Engineer: What surface does the binder cover on our target, the archaeal CRISPR-associated endoribonuclease Cas2?

The target sequence is: MYVIVAYDVSVERVNKVKSYLRTQLTWVQNSVFEGDLSKARQMELLDKLNKIIDPKSDAITIYSFPTKKSLSRLDLGVKKGDPEERVI

The starting nanobody is: QVQLQESGGGLVQAGGSLRLSCAASGNISSISLTGWYRQAPGKEREFVAGIIRHGVILYADSVKGRFTISRDNAKNTVYLQMNSLKPEDTAVYYCAVLLSRYYYSLDDADYWGQGTQVTVSS

Computed backbone of the complex, before any changes:
């Protein structure tokens, strides 16, 4: 299964989260990783991250897809349509 | 808690364009993804395009290169520019949001708009 893992983690814990995710997934951009993980590996990943984060202040989201072929990731950044829509 | 209002649907000839809008209101601080789904008659609802809060943009393979999703943060509005429309794009298009800090599948969403009809004639 193809996954995107995004996080908002405080500075006190962010380096540990990033270090763990780099062992499991591929860095995409600040606070975002991607890769192929079985459902079992996704549950293990969540379990390990929950031991690192503070649920009151930190957030982790996993977006899971059957395969990457059913989905294209095109762009990094929310503004690709806004500023470039003015371009001639 | 989150209200979604779609607009911009209609009837268009193949090869034409439409721009859909989805305005979000309410408690929007916890939104992790805002996106578009569609459901054609007799088919299951499918993901079309989405923006996650960290700026990653996702497209279904069937629309890549033809559809462009964008967001105006000041208006809390997400747009779907649909170009080079085909009859197979005919569907009800739904704006949807996901609220999650944990595991999430794109098969379902937490809040749905009412839907807007897009009809592409051959």
């Amino acid at each position: 299964m193809y996954v995107i893992v995004a996080y908002d983690v405080s500075v006190e814990r962010v380096n540990k989260v990033k270090s763990y995710l780099r062992t499991q997934l591929t860095w995409v951009q600040n606070s975002v990783f991607e890769g192929d993980l079985s459902k079992a590996r996704q549950m293990e990943l969540l379990d390990k991250l929950n031991k690192i984060i503070d649920p009151k202040s930190d957030a982790i989201t996993i977006y899971s897809f059957p395969t990457k072929k059913s989905l294209s990731r095109l762009d990094l950044g929310v503004k690709k349509g806004d500023p470039e829509e003015r371009v001639i | 808690q989150v209200q979604l209002q779609e607009s911009g649907g209609g009837l268009v000839q193949a090869g034409g364009s439409l721009r859909l809008s989805c305005a979000a209101s309410g408690n929007i601080s916890s939104i992790s993804l805002t996106g578009w789904y569609r459901q054609a008659p007799g088919k299951e609802r499918e993901f079309v395009a989405g923006i996650i809060r960290h700026g990653v943009i996702l497209y279904a393979d069937s629309v890549k290169g033809r559809f462009t999703i964008s967001r105006d943060n000041a208006k809390n509005t997400v747009y779907l520019q649909m170009n080079s429309l085909k009859p197979e794009d005919t569907a009800v298009y739904y704006c949807a949001v996901l609220l999650s800090r944990y595991y999430y599948s794109l098969d379902d969403a937490d809040y749905w708009g009412q839907g807007t009809q897009v009809t592409v004639s051959s």

Analyst: The site is mostly beta strands, with a few helix and loop residues. Every structure and binding outcome here is computed, with no measurement behind it. Each candidate edits the incumbent, meaning the best binder so far.

Engineer: True or false: p.Ser100Leu would outperform the starting design in binding the target.

Analyst: False, the two are predicted to tie. A small hydroxyl side chain in CDR3, the third binding loop, becomes larger and hydrophobic. Neither design has a reliable placement on the target, so there are no contacts to compare. The starting design remains the incumbent.

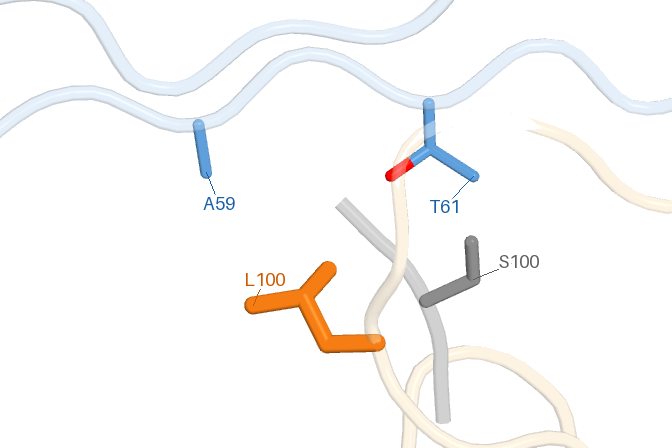
The p.Ser100Leu edit, with the old side chain gray, the new one orange, and target Ala59 and Thr61 blue. In every panel, a dashed line is a polar contact in that particular model; the discussion ignores those that don't recur across predictions.

Engineer: Would the binder bind better or worse after p.Ser32Gly + p.Val56Gln + p.Ser100Thr?

Analyst: Worse, by the prediction. These alter CDR1, CDR2 and CDR3 respectively. The binder's placement is still uncertain, so contacts cannot explain the decline, and the set is dropped.

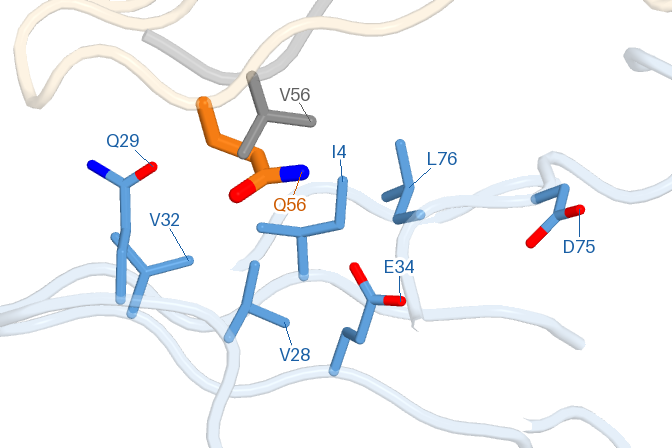
The p.Val56Gln edit with target Val28, Gln29, Val32 and Leu76.

Engineer: Does it bind better with p.Arg101Gly + p.Tyr102Ser + p.Leu106Ile?

Analyst: Yes, predicted binding improves, and CDR3 now settles along a target strand. Gly101 hydrogen-bonds through its backbone to target Thr61, and Ser102 pairs backbone to backbone with target Ile60 and Ile62. Ile106 pairs likewise with target Ser64 and rests against target Phe65. Removing two bulky side chains may let the backbones approach, though no single edit can take the credit. All three carry forward.

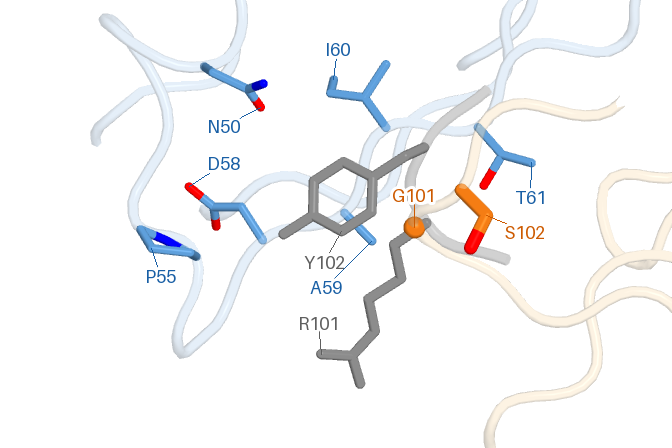
The p.Arg101Gly + p.Tyr102Ser edits with target Ala59, Ile60 and Thr61.

Engineer: Which direction does affinity move with p.Ser102Asn + p.Tyr103Leu?

Analyst: Steeply downward, in the prediction. In the incumbent, Ser102 pairs with the target strand, while Tyr103 hydrogen-bonds to target Lys39, Gln42 and Ser64 and also lies against target Met43 and Ile62. The candidate has no dependable placement. Leucine lacks tyrosine's hydroxyl and asparagine may disturb the pairing, so either could contribute. Neither is kept.

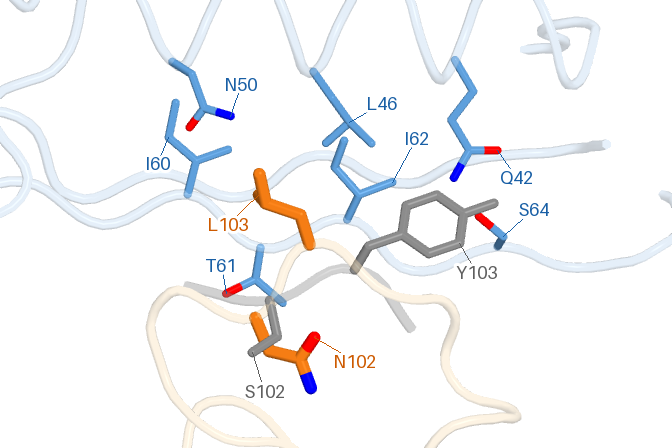
The p.Ser102Asn + p.Tyr103Leu edits with target Gln42, Ile60, Ile62 and Ser64.

Engineer: I'm worried p.Ile51Tyr + p.His54Trp + p.Tyr103Leu might wreck binding. Should I be?

Analyst: Yes, binding is predicted to worsen, and the incumbent stays. In CDR2, Ile51 has no consistent target contact, but His54 fits against target Ala6, Asp8 and Val32, hydrogen-bonding to that aspartate. Tryptophan may be too large there, and Tyr103 is lost again. With the candidate's placement unresolved, the cause remains open.

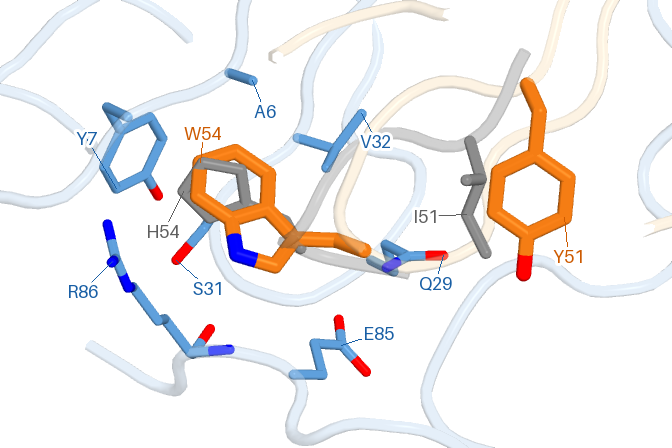
The p.Ile51Tyr + p.His54Trp edits with target Ala6, Tyr7, Gln29 and Val32.

Engineer: True or false: p.Ser32Gly alone would outperform the incumbent.

Analyst: True, it is expected to bind better, and it carries forward. Ser32 in CDR1 hydrogen-bonds to target Tyr63, and Gly32 reaches the same residue through its backbone. With no side chain and more freedom to turn, glycine plausibly lets the loop sit more comfortably beside that ring. An edit from a losing set can thus help when tried alone in another background.

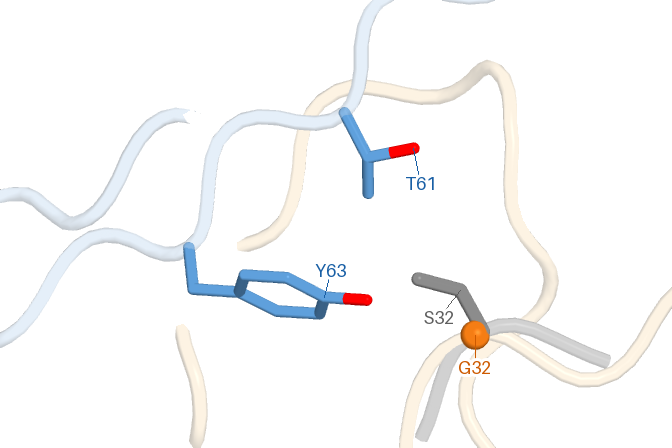
The p.Ser32Gly edit with target Thr61 and Tyr63.

Engineer: Would binding be better or worse after p.Arg53Tyr + p.Val56His?

Analyst: Far worse, as modelled, so both are discarded. In the incumbent's CDR2, Arg53 forms a salt bridge with target Asp8, and Val56 nestles against target Gln29, Val32 and Leu76. The candidate finds no clear docking position. Losing the positive charge could matter, as could putting a larger polar ring on a mostly hydrophobic patch.

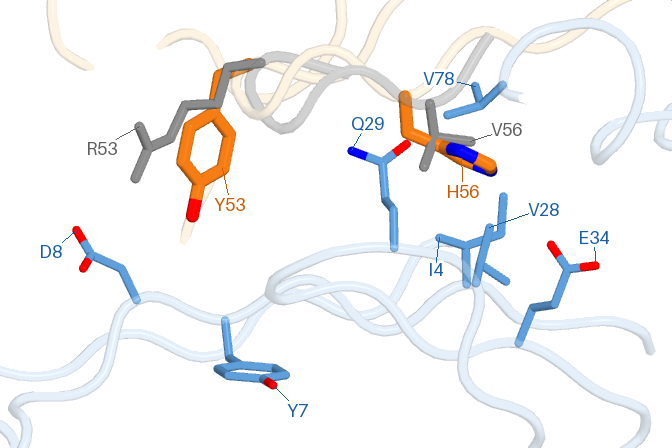
The p.Arg53Tyr + p.Val56His edits with target Ile4, Asp8, Val28 and Gln29.

Engineer: Does the present incumbent bind better with p.Ser100Leu?

Analyst: No, predicted binding is about the same, and serine stays. Ser100 only grazes target Thr61, and leucine grazes target Asp8 as well. Elsewhere, Tyr103 gains a hydrogen bond to target Ser64 while Arg53 loses its salt bridge, changes that may offset each other.

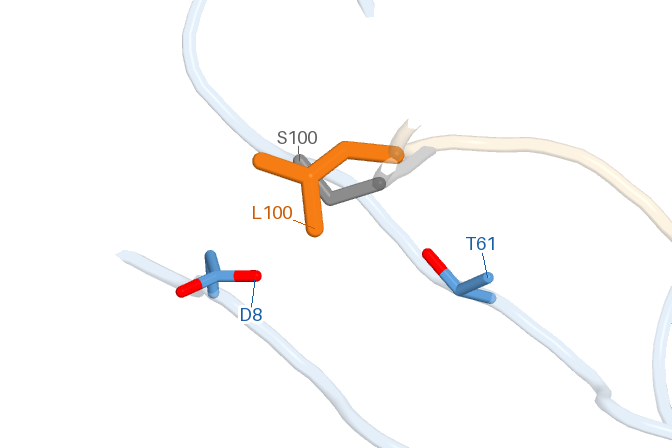
The p.Ser100Leu edit with target Asp8 and Thr61.

Engineer: Which way does affinity move with p.Tyr59Arg + p.Ile106Arg?

Analyst: Downward, by a large predicted margin, so the incumbent holds. Its Tyr59 in CDR2 only brushes target Leu74, Asp75 and Lys79, but Ile106 sits against target Tyr63 and Phe65. The candidate cannot be placed reliably. A long, charged arginine may be a poor substitute on that hydrophobic surface, though the two edits are not separated.

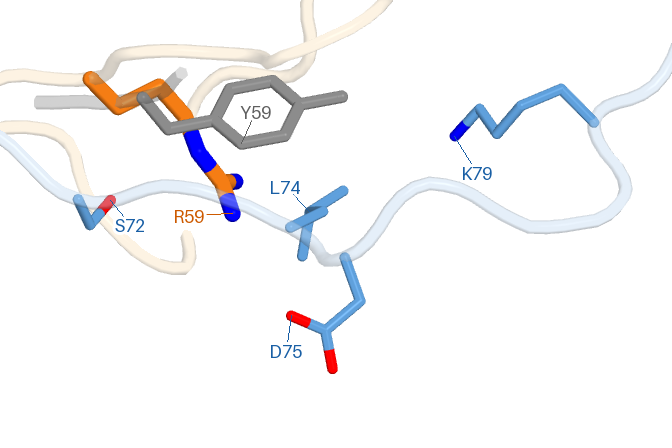
The p.Tyr59Arg edit with target Ser72, Leu74, Asp75 and Lys79.

Engineer: Should I worry that p.His54Gln might wreck binding?

Analyst: No, it seems to leave predicted binding alone. Glutamine keeps histidine's packing against target Ala6 and Val32 and its backbone bond to target Gln29, but trades the hydrogen bond to target Asp8 for one to the backbone of target Tyr7. One polar side chain apparently stands in for another. Binder Ile57, Leu58 and Asp61 gain contacts without a net benefit, and the incumbent is unchanged.

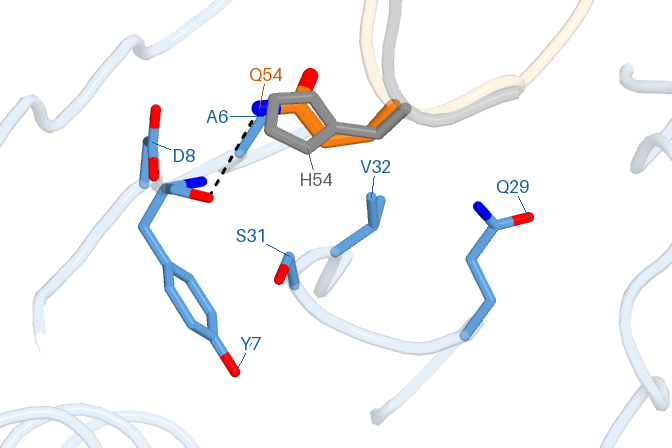
The p.His54Gln edit with target Ala6, Tyr7, Asp8, Gln29 and Val32.

Engineer: True or false: p.Gly55Asn + p.Tyr103Trp + p.Ile106Tyr would outperform the incumbent.

Analyst: False, it is predicted to underperform badly and is set aside. In the incumbent, Gly55 skims target Gln29 and Gly77, Tyr103 meets target Gln42, Met43 and Ile62, and Ile106 covers target Tyr63 and Phe65. All three replacements are larger, so crowding is plausible, but there is no trustworthy new complex to confirm it.

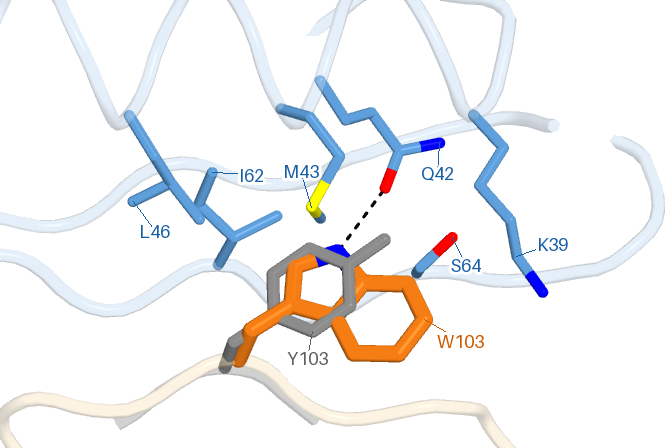
The p.Tyr103Trp edit with target Gln42, Met43, Leu46 and Ile62.

Engineer: Would it bind better or worse after p.Arg53His + p.His54Gln?

Analyst: Better, by the prediction, and both carry forward. His53 replaces the salt bridge to target Asp8 with a hydrogen bond. Gln54 now bonds to both that aspartate and the backbone of target Tyr7. The binder also shifts: Ile57 pairs with target Leu74, and Val56 exchanges target Leu76 for target Arg73. Since Gln54 alone ties, the gain probably comes from His53 or from the combination.

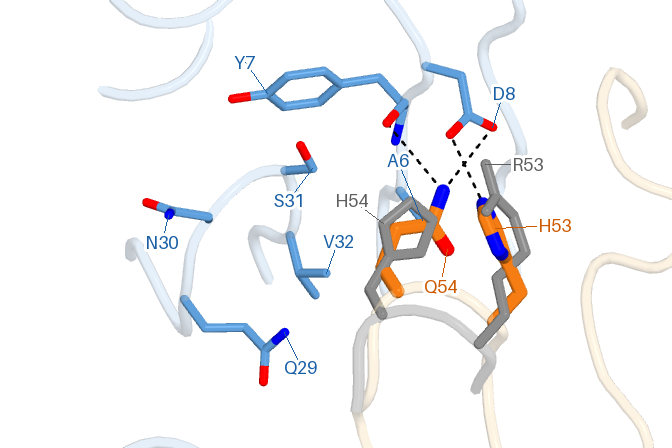
The p.Arg53His + p.His54Gln edits with target Tyr7, Asp8, Gln29 and Val32.

Engineer: Does it bind better with p.Tyr104Thr?

Analyst: Yes, it is expected to, and this becomes the incumbent. Tyr104 in CDR3 lies against target Thr61 and Tyr63. Threonine gives up that packing but preserves backbone pairing with target Ile62 and Ser64, and both Thr104 and binder Ser105 gain backbone hydrogen bonds to target Ser64. Threonine branches close to the backbone and favors extended strands, which may be worth more here than the ring's contacts.

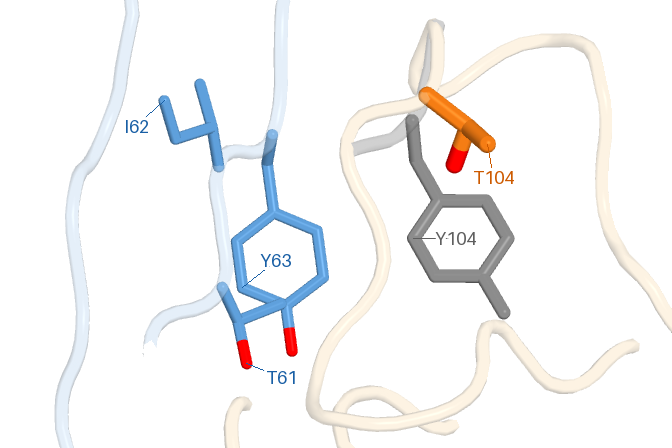
The p.Tyr104Thr edit with target Thr61, Ile62 and Tyr63.

Engineer: Which direction does affinity take with p.Ser102Val + p.Ile106Glu?

Analyst: Sharply downward, as computed, and neither edit survives. The incumbent's Ser102 and Ile106 pair with target Ile62 and Ser64 respectively, whereas the candidate has no settled position. Glutamate would bring a negative charge against target Tyr63 and Phe65, a likely penalty, although the valine may contribute too.

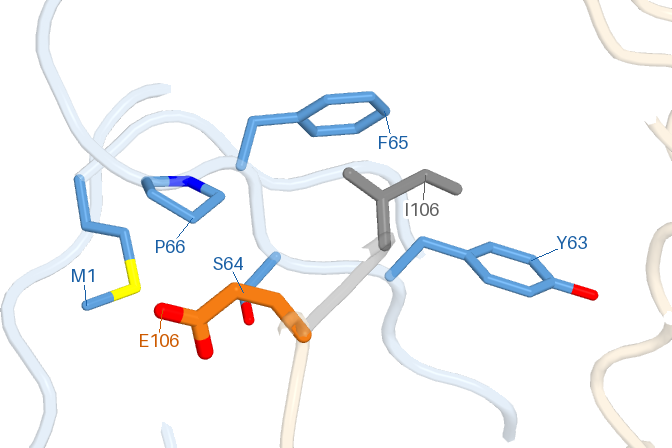
The p.Ile106Glu edit, overlaid on the earlier design's pose, with target Tyr63, Ser64 and Phe65.

Engineer: I'm worried about what p.Leu98Thr + p.Ser105Ala might do to binding. Should I be?

Analyst: Yes, binding is predicted to weaken, so the incumbent stands. Thr98 in CDR3 still meets target Tyr63, as leucine does, but offers less hydrophobic surface. Binder positions 104 and 105 each lose a backbone hydrogen bond to target Ser64, and Leu33 loses one to target Tyr63. New contacts from binder Ser102 and Tyr103 apparently do not compensate.

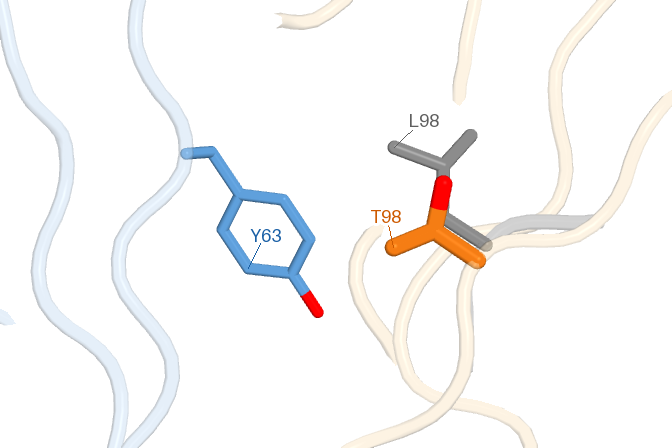
The p.Leu98Thr edit with target Tyr63.

Engineer: True or false: p.Gln54His + p.Ile106Leu would outperform the incumbent.

Analyst: False, its predicted binding is much worse, and both reversions are rejected. His54 keeps the bond to target Asp8 but loses the one to the backbone of target Tyr7. Leu106 still reaches target Phe65 but no longer target Tyr63. Binder Leu33, Thr104 and Ser105 also lose backbone hydrogen bonds. Since histidine and glutamine tie in an earlier background, I suspect leucine's different branching, though this pair cannot establish that.

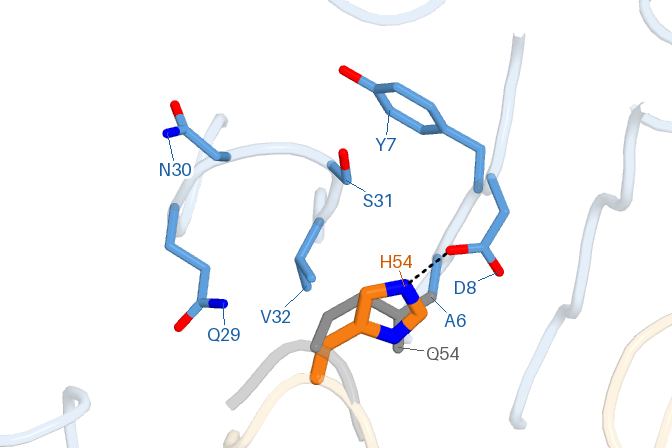
The p.Gln54His edit with target Ala6, Tyr7, Asp8 and Val32.

Engineer: Would binding be better or worse after p.Leu98Ile + p.Ser100Leu?

Analyst: Better, as modelled, and both are adopted. Ile98 keeps leucine's contact with target Tyr63. Leu100 lightly touches target Asp8, Ala59 and Thr61, where serine brushes only the last. Leu33 loses its bond to target Tyr63, and Phe47 its packing against target Leu71, so the contacts do not explain the gain. Leu100 alone ties twice in earlier backgrounds, which suggests a role for Ile98 or the pair together.

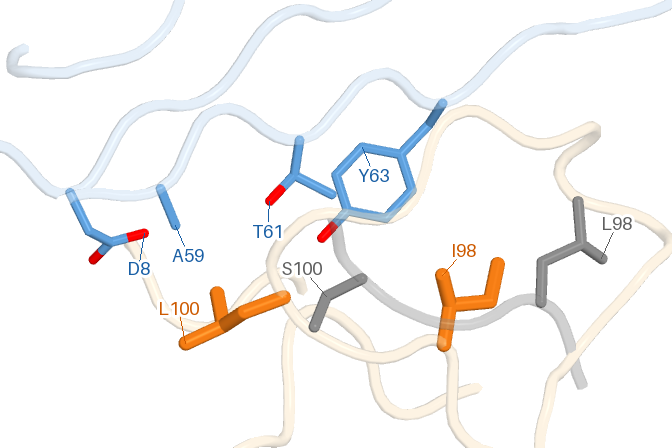
The p.Leu98Ile + p.Ser100Leu edits with target Asp8, Ala59, Thr61 and Tyr63.

Engineer: Does it bind better with p.Tyr103Asn?

Analyst: No, the prediction is about the same, so tyrosine stays. Both side chains lie against target Leu46 and Ile62. An aromatic ring therefore seems dispensable in this background, which cautions against blaming binder position 103 alone for the earlier combined losses.

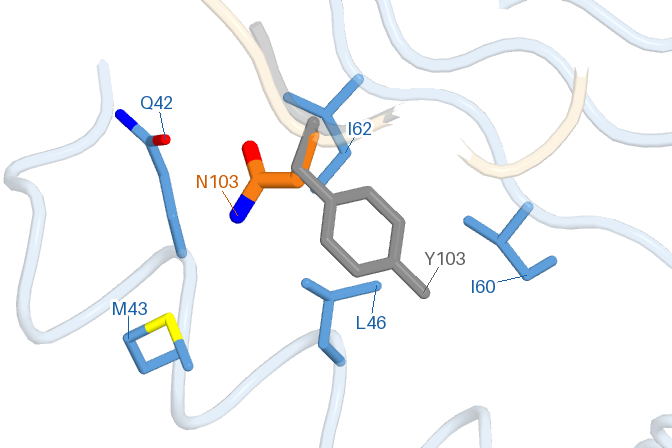
The p.Tyr103Asn edit with target Gln42, Leu46 and Ile62.

Engineer: Where does that leave the design?

Analyst: The best overall is the incumbent, carrying p.Ser32Gly + p.Arg53His + p.His54Gln + p.Leu98Ile + p.Ser100Leu + p.Arg101Gly + p.Tyr102Ser + p.Tyr104Thr + p.Leu106Ile. It is predicted to bind far better than the start, with a confidently modelled interface.

Its sequence is: QVQLQESGGGLVQAGGSLRLSCAASGNISSIGLTGWYRQAPGKEREFVAGIIHQGVILYADSVKGRFTISRDNAKNTVYLQMNSLKPEDTAVYYCAVILLGSYTSIDDADYWGQGTQVTVSS

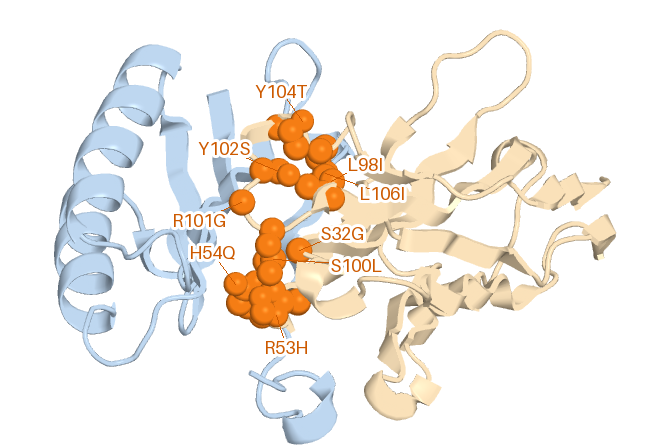
The whole final complex, with the target pale blue, the binder pale orange, and side chains that differ from the start as orange spheres.

Engineer: What does this target want from a binder?

Analyst: The predictions favor a CDR3 that runs backbone to backbone along the target strand from Thr61 to Ser64. That goes with small residues at binder positions 101 and 102, threonine at 104, and isoleucine at 106 against target Tyr63 and Phe65. Target Tyr63 is a hub, also meeting the backbone of binder Gly32 and the hydrophobic side chains of binder Leu33, Ile52 and Ile98. Binder position 103 accepts tyrosine or asparagine.

In CDR2, they favor moderately sized hydrogen-bonding residues, His53 and Gln54, facing target Asp8, with compact Val56 against target Gln29 and Val32. Binder Ile57, Tyr59 and Asp61 add backbone pairing with target Gly77, Asp75 and Arg73, and framework Lys64 forms a salt bridge with target Asp75.

They disfavor the combinations that put charge, an aromatic ring or even leucine at binder position 106, enlarge position 102, or add bulk at positions 54 to 56. Those warnings all come from grouped edits, so they are less certain position by position than the predicted gains from Gly32 and Thr104, each of which improves the binder as a single edit.